# Side-chain chemistry at a nanobody interface with ribosomal protein bL21

An exposed β-strand offers a binder backbone hydrogen bonds, but the binder must also accommodate the side chains around it. At this site on bL21, a protein of the bacterial large ribosomal subunit, those side chains pose a mixed problem, since acids, lysines and hydrophobic residues lie close together.

The target sequence is: MSFAVIKTGGKQYVVEPGKKLKIEKLPIEEGKDFSFDEVLLVAGEEGEAKIGTPLVEGASVSAKVLRHARAKKITNLRYHSKTRRRRKQGHRQHFTEVEITKI

The starting nanobody (VHH) is: QVQLQESGGGLVQPGSSLRLSCAASGFPFDWFTMHWVRQAPGKGPEWVSSIDRSGTIPNYATSVKGRFSISRDNPSKTLYLQMNSLRPEDSAVYYCAAEQLRIRRNQLLTTYYRGQGTQVTVSS

Predicted structure:
């Protein structure tokens, strides 16, 4: 099975068809197909690899938007014996979950 | 050069069936979502149906659901619309359209192609 390395939201992901990813929110409706155009590497089934400098020209990785959601709230209050109590508002980052469909 | 060529339109009686075809060339057909859009005289365009890249997930406008069936054949780069139980309200020019959404540097880029259309007339 082929795989690729894509860049999105400032991060790199190793992907293959069928893989699900949670990434930075995309401006695309749920259920729609789209492609990632920033591909750093493509490895085929025949052992051939195309390595980008930095991007592989003409390469794309197809995906489908599964859902948009917010990450779990993370509130982290740490106390040492001499530290004051701190109070923080909950904050959630929006993300998009996608499924890789074709390389 | 990109081409989308629709065919199969015509003049038919209410209750008849027609099958529209759209031959595509000049772009990577299996990377695009395909659509049928129709436009009656004096009206704006109306989305009719779409089908995902693999041809497994069709969608339909409420006005045609149960009567129309969209399909695609990726090896032959052809999109189809089977239209059953046609009504006078279905009379329009039917356009084949192709849509690709891409993300690069956090920007949404849209590629959209539309054919010349084929006339469907359902006489009462």
């Amino acid at each position: 099975m082929s795989f690729a390395v894509i860049k999105t939201g400032g991060k790199q992901y190793v992907v293959e068809p069928g893989k699900k990813l949670k990434i930075e929110k995309l401006p695309i409706e749920e259920g729609k197909d789209f492609s990632f155009d920033e591909v750093l590497l493509v490895a085929g089934e025949e052992g051939e690899a195309k390595i980008g400098t930095p991007l592989v020209e003409g390469a794309s990785v197809s995906a489908k938007v599964l859902r948009h959601a917010r990450a779990k709230k993370i509130t982290n209050l740490r106390y040492h014996s001499k530290t004051r109590r701190r109070r923080k508002q909950g904050h959630r980052q929006h993300f998009t979950e996608v499924e890789i469909t074709k390389i | 050069q990109v081409q989308l060529q629709e065919s199969g339109g015509g003049l038919v009686q209410p209750g008849s069936s027609l099958r529209l075809s759209c031959a595509a060339s000049g772009f990577p057909f299996d990377w695009f979502t395909m659509h049928w859009v129709r436009q009656a005289p004096g009206k704006g365009p109306e989305w009719v149906s779409s089908i995902d890249r693999s041809g497994t997930i069709p969608n339909y406008a409420t006005s045609v659901k149960g009567r129309f069936s969209i399909s695609r054949d990726n090896p032959s780069k052809t999109l189809y619309l089977q239209m059953n139980s046609l009504r006078p309200e279905d009379s329009a020019v039917y356009y084949c359209a192709a849509e690709q959404l891409r993300i690069r540097r956090n920007q949404l880029l849209t590629t959209y192609y539309r054919g010349q259309g084929t006339q469907v007339t359902v006489s009462s």

Residues are numbered sequentially along each chain, without an antibody numbering scheme. All structures and effects on binding are computed, not measured. Each candidate carries script-chosen substitutions in the nanobody and is compared with the reference, the best design up to that point.

## The CDR3 strand and its CDR2 flank

In the starting model, CDR3 pairs with the target backbone at S35 and D37. The first candidate, R105N, replaces a nearby arginine that has a backbone hydrogen bond to target E38. Predicted stability is essentially unchanged, and the reference stands. Asparagine keeps the bond, which suggests that the arginine side chain is dispensable.

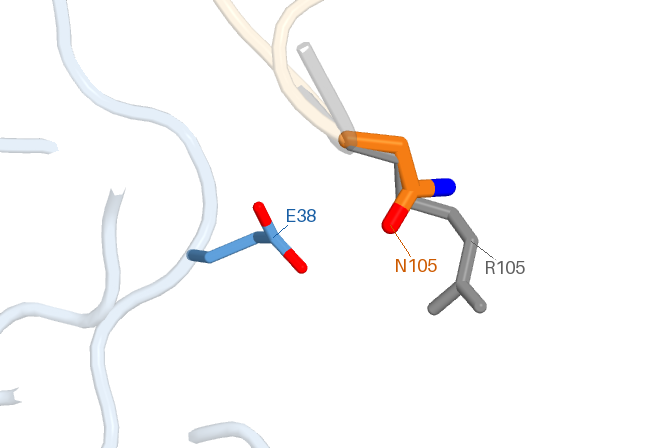
R105N is shown beside target E38, with the old side chain in gray, the new one in orange and the target in blue. Each close-up shows one of several predicted models, with close polar atoms joined by dashes; only those that persist from model to model count as bonds in the text.

D52P and I103L come together. In CDR2, D52 forms a salt bridge with target K64 but lies near the like-charged D33; in CDR3, I103 rests against target L26, I28 and F34. The pair is expected neither to help nor to hurt, and is not kept. Proline only grazes D33, while leucine retains the backbone pairing and trades I28 for F36. Losing an attraction and a repulsion together may even out.

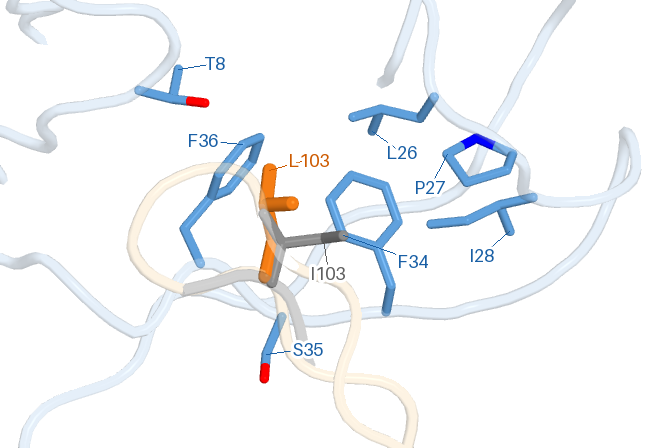
I103L is shown with target L26, I28, F34 and F36.

S54E changes a CDR2 serine with no lasting target contact, and N106D a CDR3 asparagine that brushes target G9. This candidate is predicted to stabilize the complex and becomes the reference. E54 still has no partner, whereas D106 hydrogen-bonds to the G9 backbone. A carboxylate is a good acceptor for a backbone amide, which may explain the gain, although neither substitution is tested alone.

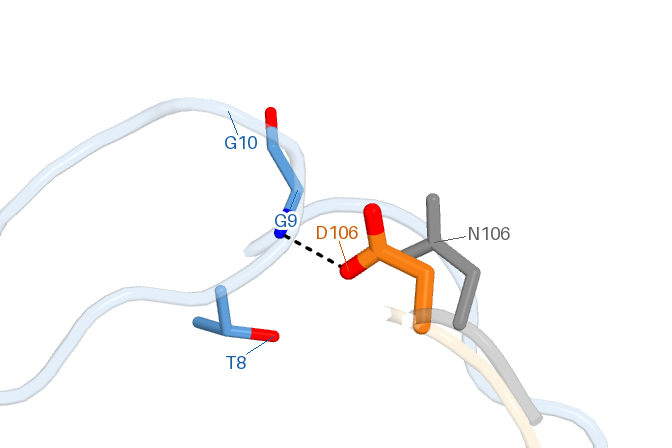
N106D is shown with target T8, G9 and G10.

R53N and R102L replace two arginines: R53 hydrogen-bonds to target D33 and S62, and R102 forms a salt bridge with target D37. The combination is expected to hurt. N53 scarcely reaches the target, and L102 contacts S35 and D37 without a charge to offer. Binder R104 takes up a bridge to D37, apparently too little to repay these losses.

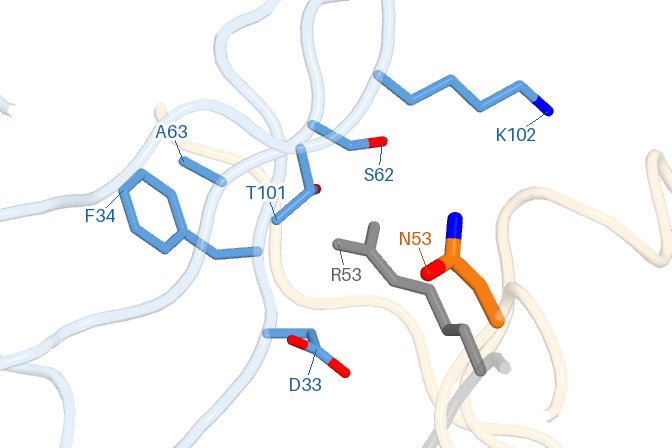
R53N is shown with target D33, S62 and K102.

R102T and R104N alter the two CDR3 arginines that lie against target D37. Together they are predicted to destabilize the complex. Both new residues still touch D37, but the salt bridge is gone, suggesting that contact alone does not replace a complementary charge.

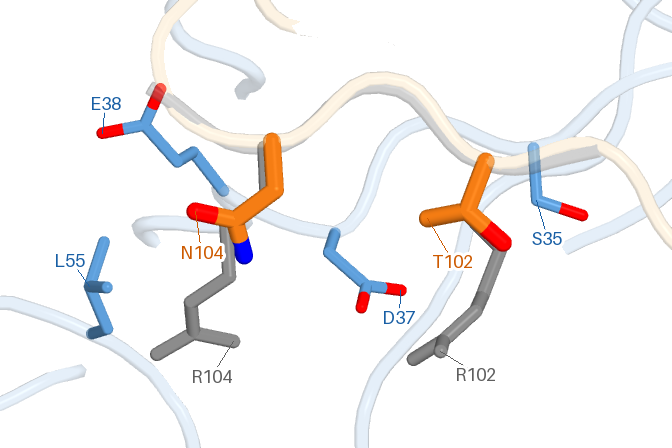
R102T and R104N are shown with target S35, D37, E38 and L55.

## The surface around target F34 and the CDR1 edge

I103F acts alone on the isoleucine seated against target L26, I28 and F34. It is predicted to destabilize the complex greatly. Phenylalanine preserves the backbone pairing but meets P27 in place of I28. Since leucine also loses I28 and appears tolerated, the likelier difficulty is the bulk and flat shape of the ring.

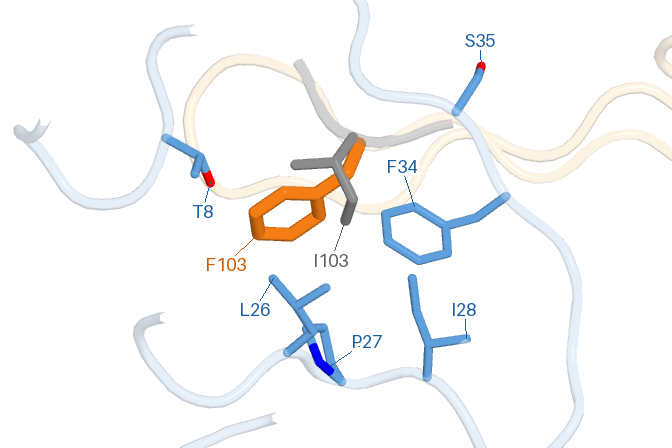
I103F is shown with target L26, P27, I28 and F34.

The next candidate joins L101Y to D106G. L101 lies against target K32 and F34 and pairs with the S35 backbone, while D106 bonds to target G9. These substitutions are expected to hurt. Tyrosine keeps the leucine's contacts and adds I28, but glycine loses hold of G9. The cost could come from that missing bond, a more flexible loop or the larger ring.

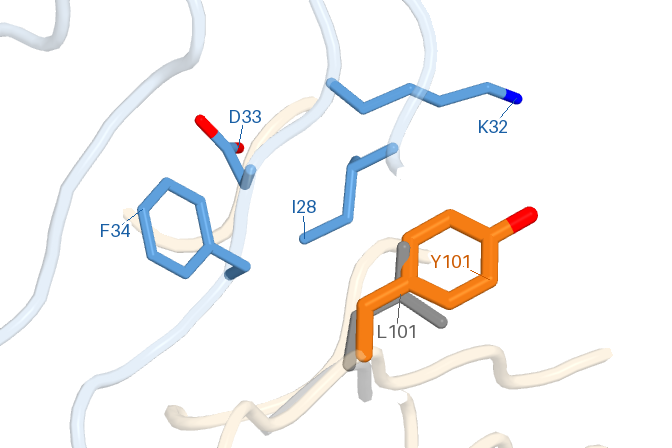
L101Y is shown with target I28, K32, D33 and F34.

L101D replaces the same leucine, now alongside D30S in CDR1, where aspartate forms a salt bridge with target K102. A large destabilization is predicted. S30 has no stable contact, while D101 gains a bridge to target K32 and remains against F34. Stripping water from a carboxylate beside an aromatic ring may cost more than the new bridge returns, though D30S could contribute.

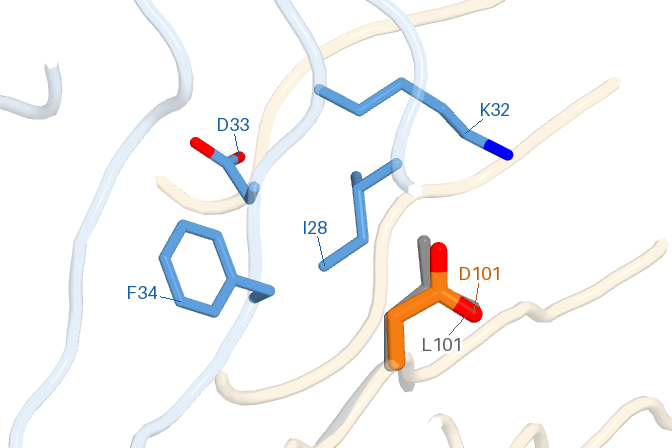
L101D is shown with target I28, K32, D33 and F34.

D30E and W31Y change both that CDR1 aspartate and the tryptophan spread across target S60, S62 and K102. The predicted effect is neutral, so the reference is retained. E30 loses the bridge and Y31 only skims K102, while binder R53 gains a hydrogen bond to the target F34 backbone. The CDR1 contacts may contribute little, or the new bond may offset their loss.

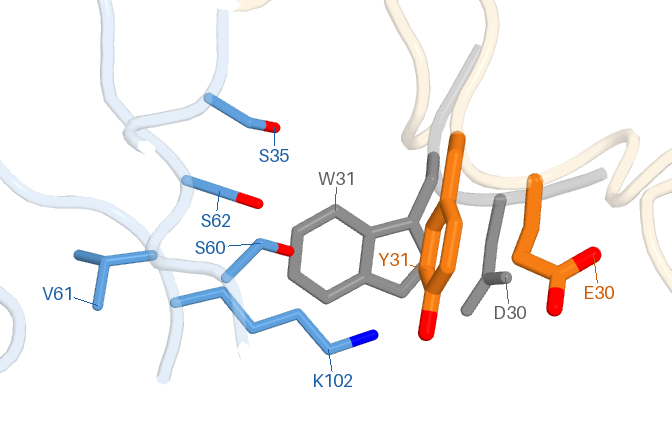
W31Y and D30E are shown with target S60, V61, S62 and K102.

## Target D33 and the strand leading to E38

R53K replaces the arginine bonded to target D33 and S62, and Q100L a CDR3 glutamine in marginal contact with target S35. The candidate is expected to help, and both substitutions enter the reference. K53 keeps the backbone bond to D33, adds a salt bridge with it, and hydrogen-bonds to target T101 and the A63 backbone. It lies near the like-charged target K64, which now pairs with binder E54. Because L100 remains peripheral, a better fit of the compact ammonium group is a plausible cause, but it is not isolated.

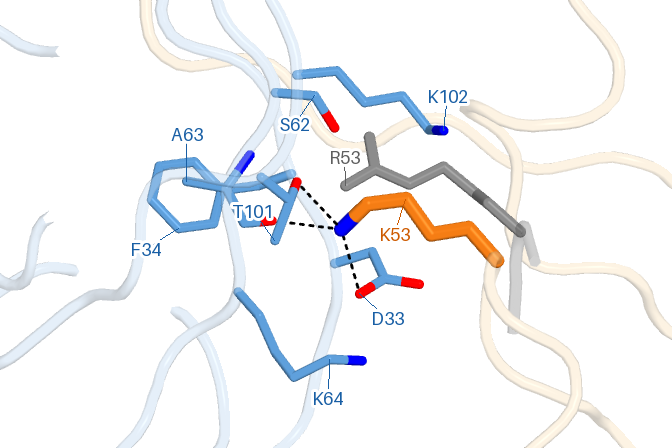
R53K is shown with target D33, S62, A63, K64 and T101.

I103H puts histidine where isoleucine meets target L26, I28 and F34. It is expected to hurt badly. The backbone pairing survives, but of those hydrophobic partners only L26 remains. A polar ring probably matches this patch in neither shape nor chemistry.

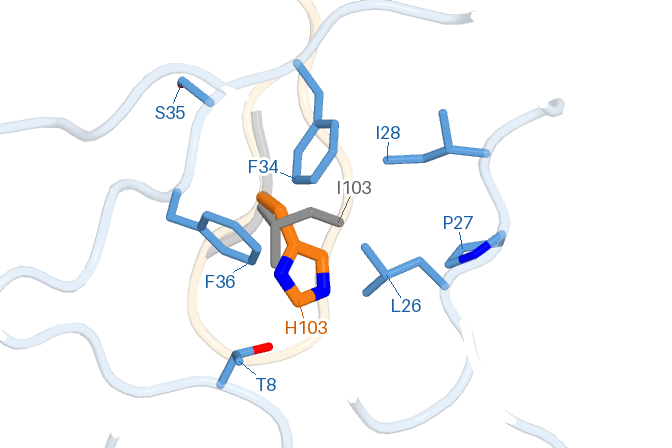
I103H is shown with target L26, I28, F34 and F36.

R105D reverses the charge of the residue with a backbone bond to target E38. The complex is predicted to be strongly destabilized. The bond persists, but two carboxylates now sit close together, and CDR1 loses some contacts, including its salt bridge. As neutral asparagine is tolerated in the starting design, repulsion is a likelier cause than the absence of arginine.

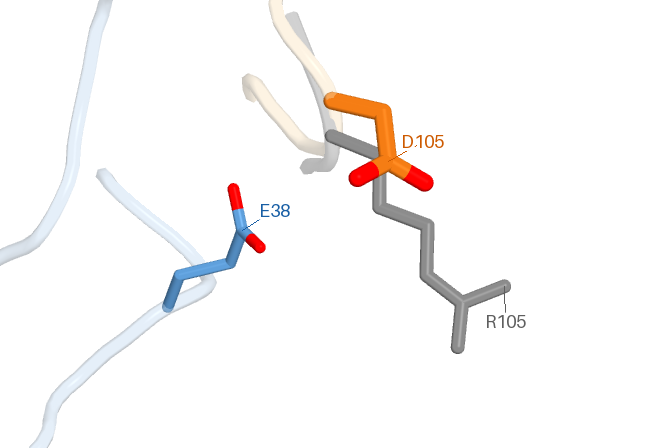
R105D is shown beside target E38.

T33V changes a CDR1 threonine that grazes target D33, and R102F the arginine bridged to target D37. The pair is predicted to destabilize the complex severely. The nanobody cannot be placed reliably on the target, so there are no trustworthy contacts to explain the result.

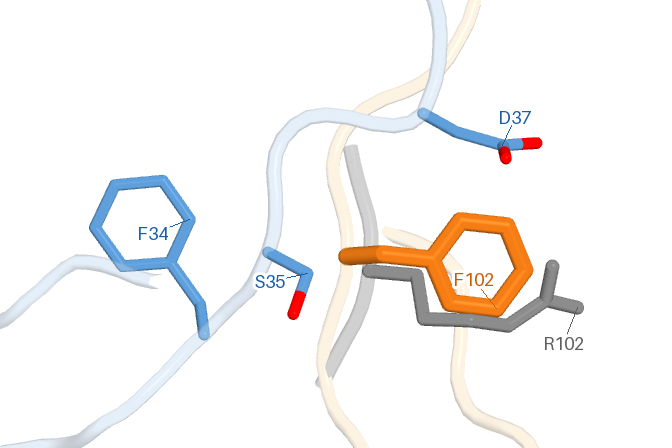
R102F is shown with target F34, S35 and D37.

## CDR3 from its base to the paired strand

Y112E replaces a tyrosine near the end of CDR3 that has no persistent target contact. It is predicted to stabilize the complex and is carried into the reference. Glutamate likewise finds no partner, although binder L108 now reaches target P27. A shift in the loop is possible, but the contacts do not establish a cause.

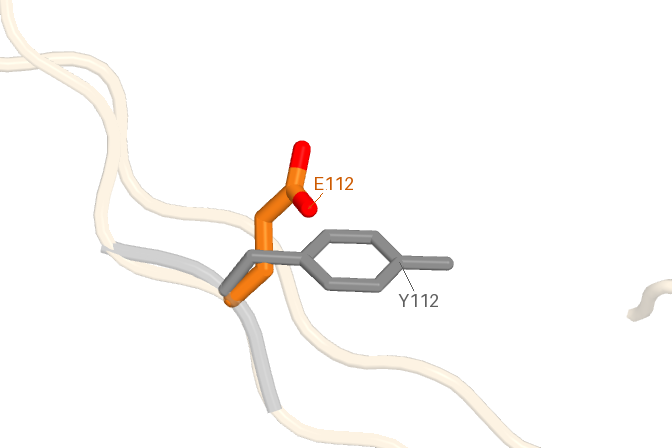
Y112E is shown with no target residue close enough to draw.

L101Q and R104Y replace the leucine against target K32 and F34 and the arginine against target D37. They are expected to hurt considerably. Q101 retains only its backbone pairing with S35, whereas Y104 extends its contacts to E38 and L55. Lost hydrophobic contact at 101 is a reasonable explanation, though the tyrosine may share the blame.

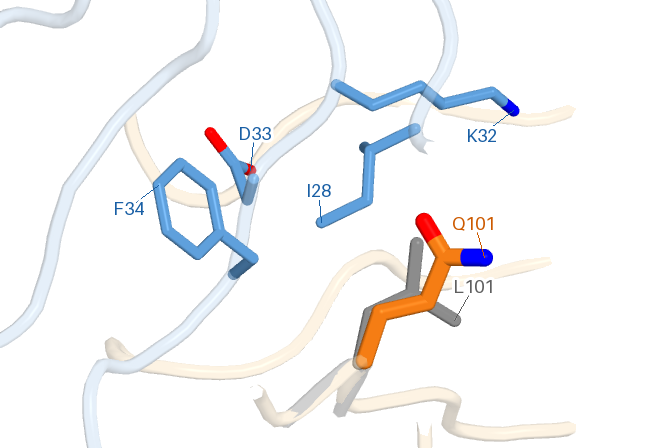
L101Q is shown with target I28, K32, D33 and F34.

R102N and R105Q put amides in place of the arginines that engage target D37 and E38. The prediction is a sharp loss of stability. Q105 keeps the backbone bond, and N102 touches D37 without a salt bridge. Given the tolerance for asparagine at 105, suspicion falls mainly on position 102.

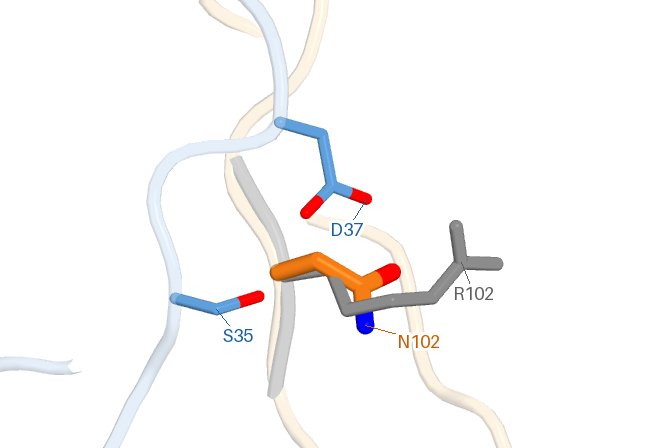
R102N is shown with target S35 and D37.

## The interface as a whole

The best design is the reference established by Y112E, which also carries R53K, S54E, Q100L and N106D. Its interface is modelled with confidence, and it is predicted to form a far more stable complex than the starting nanobody.

Its sequence is: QVQLQESGGGLVQPGSSLRLSCAASGFPFDWFTMHWVRQAPGKGPEWVSSIDKEGTIPNYATSVKGRFSISRDNPSKTLYLQMNSLRPEDSAVYYCAAELLRIRRDQLLTTEYRGQGTQVTVSS

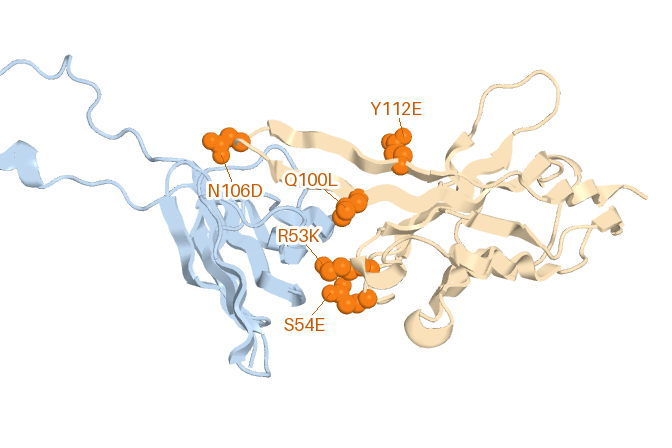
The final complex is shown with the target in pale blue, the binder in pale orange and the side chains that differ from the start as orange spheres.

The predictions favor a CDR3 that pairs with the target backbone at S35 and D37 and covers the surface around target F34 with aliphatic side chains. The evidence is clearest at binder position 103, where isoleucine serves, leucine appears acceptable and both rings tested are costly. Leucine at 101 and arginine at 102, opposite target D37, also appear preferred: every candidate replacing either fares worse, although each carries a second substitution.

Around this core, the favored binder has lysine at 53 facing target D33, glutamate at 54 facing target K64 and aspartate at 106 facing the target G9 backbone, all introduced in paired substitutions. Glutamate at 112 is expected to help without steady contact, and CDR1 positions 30 and 31 seem more forgiving. The predictions argue against an acid at 105 beside target E38 and, less directly, against a polar residue at 101 or a neutral one at 102. Backbone pairing survives in several of the poorest candidates, so it appears to suffice only when the side chains along it match the target in shape and charge.